Biochemist: The target is a PEP-CTERM sorting domain-containing protein from Nostocales: MGISNFVKRSTIAFVGALSVISFAGAAPSYAGIVNGDFESGNLNGWGTIGSASIENGGVSLSASGVSDTELETFLGLSVGTLDALNNINATNGSAIKQTITANAGDTLSFDWLFQANDYAPYNDFSFFTIGSIGSKLADVFQVGNYGQTASKTSYTFDKAGTYTVGFGVVNALDTAASPTLAVDNVKLSSVAAVPEPASMLGILAVGAFGVTSLQKRKQQAKA

The starting design is a 64-residue minibinder: MEKFIFKLNKKKKRSLVKEIFQLLKKLGIKADFDASEDGKIQIIKVYDENGNEVAEFKFEEVDD

Modelled complex:
């Protein structure tokens, strides 16, 4: 027994998840994402650690990089955050980061592709961070042995502030067979200000400006 | 169908498994990859264009 979750097949076809089609014309508010589409052909605007390079119009991170402790320091995470994120001993990896200013209701979005390049029990994983909070994207158990997945992720800010946003990928249990994380189309979409009516009723309709708070509550209710 | 069995320590096994699977991927050869929960056994099954299994590589970890 113990022949549980064996990968029944490997999908060898590469999904070209690093689409560079959409250029986000995010208004140049005072701290939007710099070089989020990586069309500059470089990593200007991004702090990097470990293995990060431009590939197919996006950034590709390999877990063959620096120690998990160095990653936590780089990203502003508490010691042990990466281990806790996937309930496994994270060992080494790579990351990028950028500090931004966001308003309440602003939405960070990005495209990503995780390639496991590994197998059980080495549950290597990818993640993103907002400030000191990490969130897992994908891991080897989810995608299967030598599997991969691509997706879009969105995060809505509840409060205005300055945030360090990060993306990373790590090995688990050993440092062999490093996974990769590709990231592209990193955007900060602002909630447009509601134009005030050009009338005296607009001033008295203070409650009408609560629409954005309702939209935030709907997004927060998503588990 | 050809069957190959490799009995290797952990380091050599992980290296050889990686090399063989990466080669099959690079050549566009259809293959399945199985791994035991304890990581002691890996199996690569290779298929022809018709979906018939034509080879099997079994990697067994031995302790030093």
């Amino acid at each position: 027994m113990g022949i549980s979750n064996f990968v029944k097949r490997s999908t060898i076809a590469f999904v070209g998840a690093l689409s560079v089609i959409s250029f986000a014309g995010a208004a140049p508010s005072y701290a939007g994402i710099v070089n989020g589409d990586f069309e500059s052909g470089n990593l200007n605007g991004w702090g990097t650690i470990g293995s990060a390079s431009i590939e197919n119009g996006g950034v590709s991170l390999s877990a063959s990089g620096v120690s998990d402790t160095e990653l936590e320091t780089f990203l502003g995470l508490s010691v042990g955050t990466l281990d806790a994120l996937n309930n496994i001993n994270a060992t080494n990896g790579s990351a990028i980061k950028q500090t931004i200013t966001a308003n309440a209701g602003d939405t960070l979005s990005f495209d990503w592709l995780f390639q496991a390049n590994d197998y059980a029990p080495y549950n290597d994983f990818s993640f993103f961070t907002i400030g000191s909070i990490g969130s897992k994207l994908a891991d080897v158990f989810q995608v299967g042995n030598y599997g991969q997945t691509a997706s879009k992720t969105s995060y809505t800010f509840d409060k205005a502030g300055t945030y360090t946003v990060g993306f990373g990928v790590v090995n688990a249990l050993d440092t062999a067979a490093s996974p990769t994380l590709a990231v592209d189309n990193v955007k900060l979409s602002s909630v447009a200000a509601v134009p005030e009516p050009a009338s005296m009723l607009g001033i008295l309709a203070v409650g009408a400006f609560g629409v954005t708070s309702l939209q935030k509550r709907k997004q927060q209710a998503k588990a | 169908m050809e069957k190959f069995i490799f009995k290797l320590n952990k380091k050599k096994k992980r290296s050889l498994v990686k090399e063989i699977f990466q080669l099959l991927k690079k050549l566009g050869i259809k293959a399945d990859f199985d791994a035991s929960e304890d990581g002691k056994i890996q199996i690569i099954k290779v298929y022809d264009e018709n979906g018939n299994e034509v080879a099997e590589f079994k990697f067994e970890e031995v302790d030093d």

Where do they meet?

Structural biologist: At target loops comprising N117 to Y122, N145, Y146, D174, A176 and A177. The binder presents its first helix and its second and third strands. Every structure and outcome here is a computed estimate, with nothing measured.

Biochemist: Round one changes the binder by R14Q, L24E, K25V and E37H. What do the original residues touch?

Structural biologist: Helix residue R14 forms salt bridges with target D118 and D174, hydrogen-bonds to Y119 and the A176 backbone, and lies against Y122. Loop residue E37 grazes target P121, while the helix's L24 and K25 have no steady contact. The result is a large predicted loss, with no reliable pose. Removing arginine's charge is the likeliest cause, though it isn't isolated.

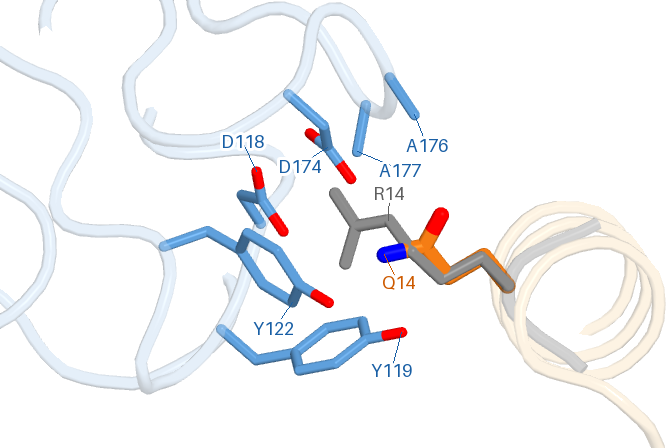
R14Q on the earlier pose near target D118, Y119 and D174, with the old side chain gray, the new one orange and target residues blue. Throughout, dashed lines are the polar contacts of just the one model drawn; the description keeps to bonds found in a majority of the models.

Biochemist: What about K18M, A31N, E37T and G39M?

Structural biologist: K18, in the helix, brushes target Y146, and A31, in the second strand, has no steady partner. In the loop, E37 grazes target P121, and G39 grazes A120 and P121. Predicted binding is far weaker, and no convincing pose emerges. Methionine might crowd glycine's spot, but any of the four could contribute. The start remains the running best.

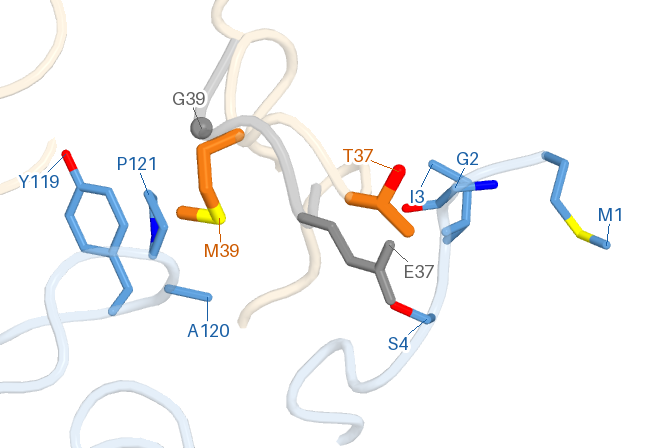
G39M and E37T on the earlier pose, near target Y119, A120 and P121.

Biochemist: And V17I, F21H, F33H and D34E?

Structural biologist: On the helix, V17 rests against target Y119 and F21 against Y146. On the second strand, F33 contacts target Y119, N145 and Y146, while D34 skims N145. This variant is superior by the score and becomes the running best.

The new residues keep those partners in a shifted pose. H33 adds a backbone hydrogen bond to target N145, binder Q42 gains one to the target's A120 backbone, and binder A35 leaves target Y119. Histidine may suit these polar surroundings while still offering the tyrosines a ring, but the credit belongs to the set.

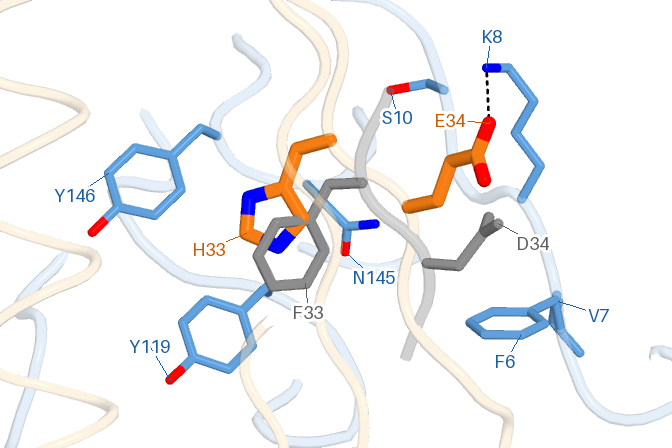
F33H and D34E with target Y119, N145 and Y146.

Biochemist: How does K11E fare on that design?

Structural biologist: K11 is a helix residue without steady target contact. Reversing its charge gives a predicted loss. Glutamate finds no partner either, but the pose moves and binder R14 loses its hydrogen bond to target Y119. Negative charge may be unwelcome on a helix facing aspartates.

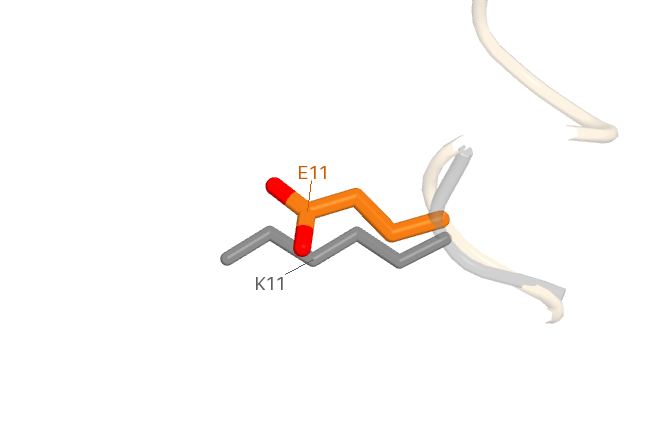
K11E, with no target residue close enough to be drawn.

Biochemist: Suppose H21F restores the original phenylalanine.

Structural biologist: H21 lies against target Y146. The reversal is far inferior by the score, leaving no dependable pose. Phenylalanine makes that contact in the starting design, so the preference may depend on the accompanying changes, with the shifted arrangement suiting a smaller, polar ring.

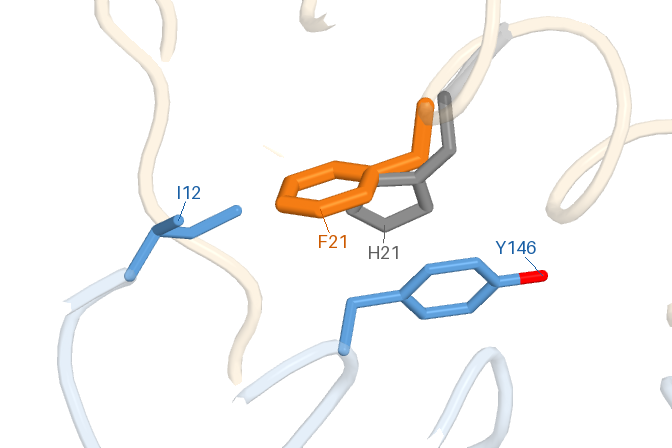
H21F on the earlier pose, near target Y146 and I12.

Biochemist: What happens with A35K?

Structural biologist: A35, on the second strand, now sits against target A120. Predicted binding weakens sharply, and the binder cannot be placed with confidence. A long, charged side chain probably doesn't fit so close to the target loop.

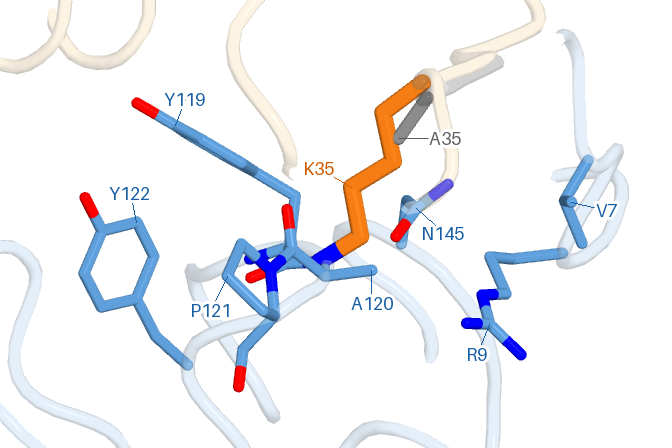
A35K on the earlier pose, near target Y119, A120 and N145.

Biochemist: And Q42L, on the third strand?

Structural biologist: Q42 contacts target Y119 and hydrogen-bonds to the A120 backbone. The change brings a predicted loss. Leucine keeps Y119, but its side chain cannot hydrogen-bond. As the pose shifts, binder I17 reaches target Y146 and binder A35 reaches target Y119, which binder H33 leaves. Glutamine's amide seems to help position the sheet.

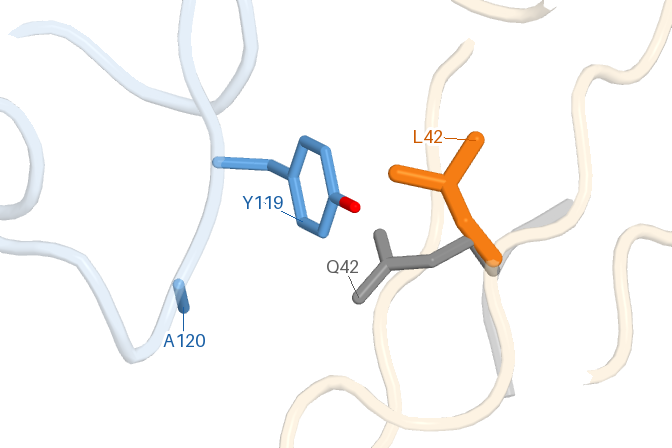
Q42L with target Y119 and A120.

Biochemist: What of its neighbor, with I41E?

Structural biologist: I41 has no steady target contact, and predicted binding is essentially unchanged. Glutamate only brushes target F6, so the position appears peripheral. The running best keeps isoleucine.

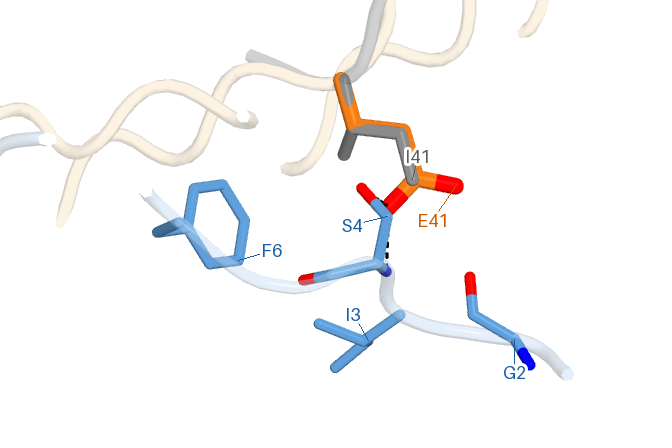
I41E near target I3, S4 and F6.

Biochemist: How about D32S?

Structural biologist: D32, on the second strand, also lacks a steady partner. Serine is inferior by the score. It makes no lasting contact itself, and binder K10 loses a salt bridge to target D174. The contacts don't explain that distant effect.

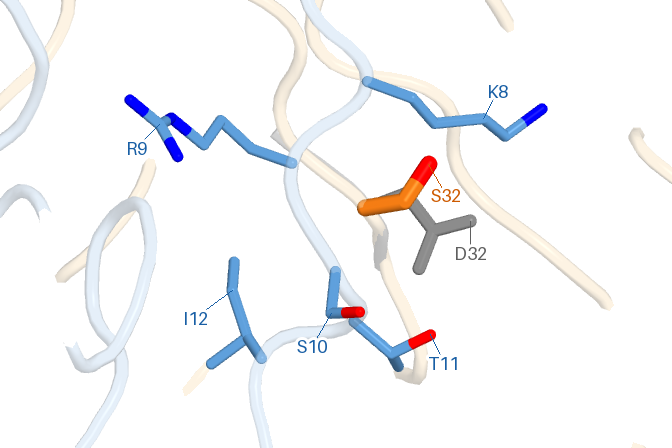
D32S near target K8, R9 and S10.

Biochemist: What does K10T do?

Structural biologist: In the running best, this helix lysine lies against target Y122 and pairs with D174. The predicted loss is large, with no trustworthy pose. Threonine presumably lacks both the reach and the charge for those partners.

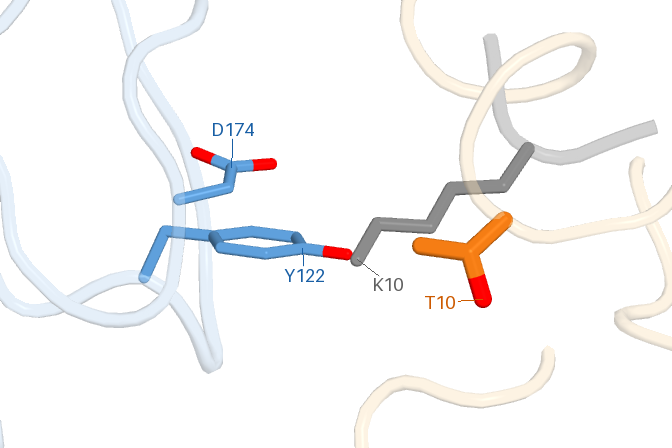
K10T with target Y122 and D174.

Biochemist: And G39V, in the loop?

Structural biologist: G39 lightly touches target A120 and P121. With valine, predicted binding is much weaker and the pose is unresolved. The loop may need glycine's tiny size or backbone freedom, which would also fit the earlier variant containing G39M.

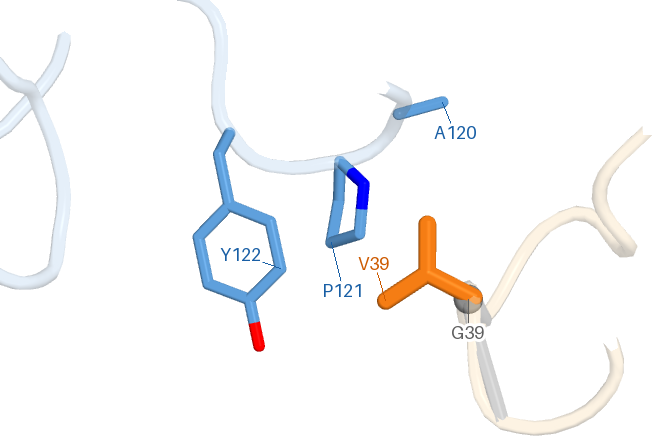
G39V on the earlier pose, near target A120, P121 and Y122.

Biochemist: Where does E37Q come out?

Structural biologist: E37 has no steady contact in the running best, yet neutralizing it gives a predicted loss. Glutamine gains no partner, the pose moves, and binder K10's salt bridge to target D174 disappears. Any effect is probably indirect.

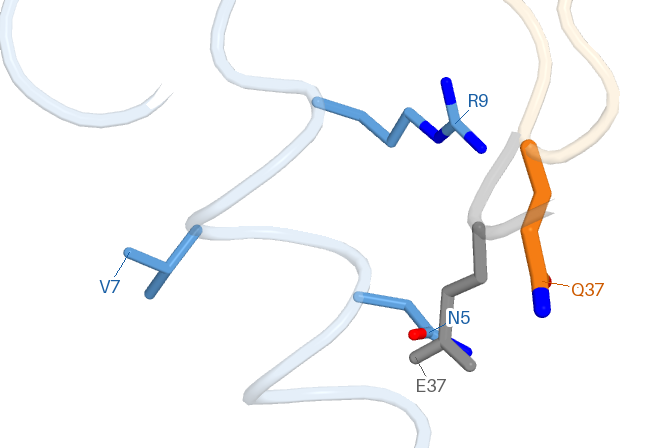
E37Q near target N5, V7 and R9.

Biochemist: And S36M, next door?

Structural biologist: S36 is another loop residue with no regular partner. Methionine comes out inferior by the score. It has no steady contact either, so the contacts offer no explanation.

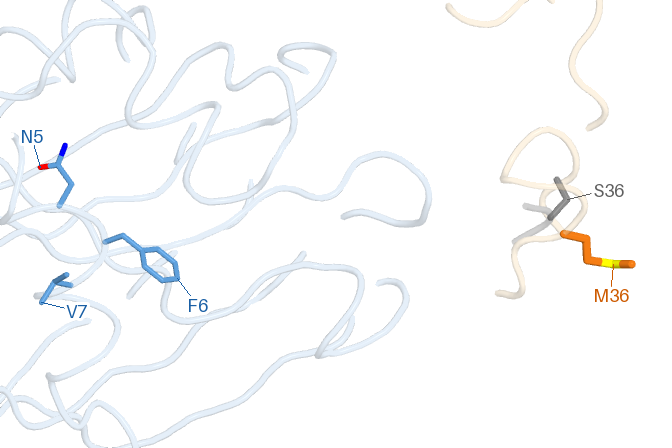
S36M near target N5, F6 and V7.

Biochemist: What about A35S?

Structural biologist: The alanine rests against target A120. Serine delivers a large predicted gain and joins the running best. It hydrogen-bonds to target N145, while binder K10 gains a hydrogen bond to target Y122 and binder I17 reaches target Y146. Serine likely fits where lysine doesn't because it adds a polar group with little bulk.

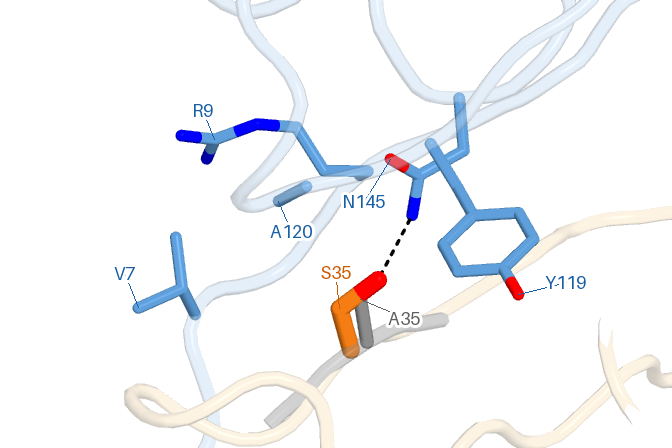
A35S with target Y119, A120 and N145.

Biochemist: And K18I on top of that?

Structural biologist: K18 only skims target Y146 from the helix. Predicted binding is stronger, so the change is kept. Isoleucine settles against target A177, plausibly a good nonpolar match for its methyl group. That apparently outweighs binder K10 losing its hold on target Y122 and binder R14 losing its packing against target A176.

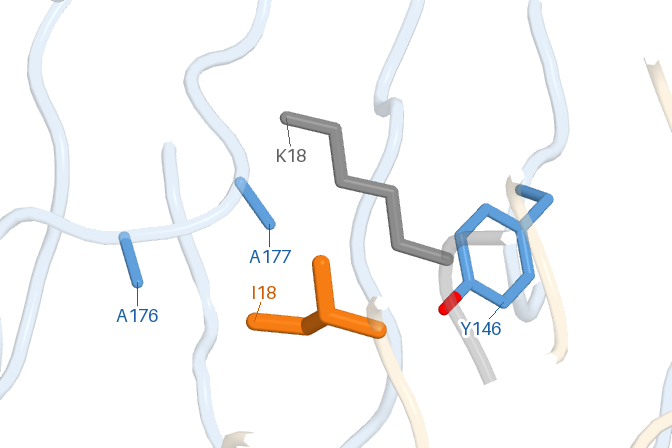
K18I with target Y146, A176 and A177.

Biochemist: Which design is best overall?

Structural biologist: The one carrying V17I, K18I, F21H, F33H, D34E and A35S. It is far superior to the start by the score, with a confidently predicted interface: MEKFIFKLNKKKKRSLIIEIHQLLKKLGIKADHESSEDGKIQIIKVYDENGNEVAEFKFEEVDD

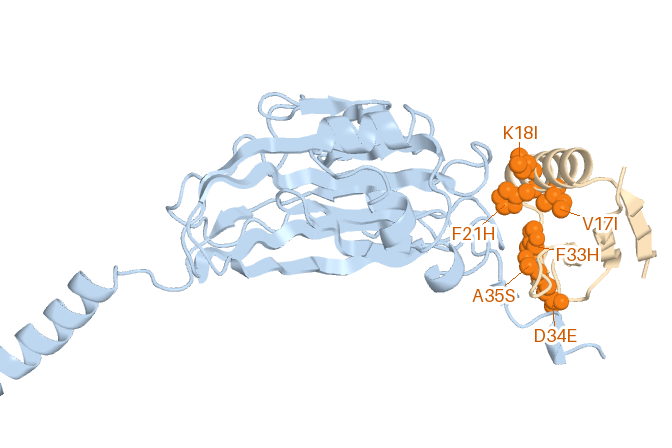
The final complex, with the target pale blue, the binder pale orange and side chains that differ from the start as orange spheres.

Biochemist: So what does this target want from a binder?

Structural biologist: The predictions favor a helix with R14 pairing with target D118 and D174, nonpolar I17 and I18 against target Y119 and A177, and H21 against target Y146. On the strands, they favor H33's ring against target Y119, N145 and Y146, a small S35 hydrogen-bonding to target N145 and the A120 backbone, and Q42's amide reaching that same backbone. The preferences at binder positions 14, 17 and 33 rest on contacts and grouped changes alone.

They disfavor bulk at binder positions 35 and 39, purely nonpolar replacements at 21 and 42, and negative charge at 11. They also favor keeping binder K10, D32, S36 and E37, even though none is among the final design's main contacts.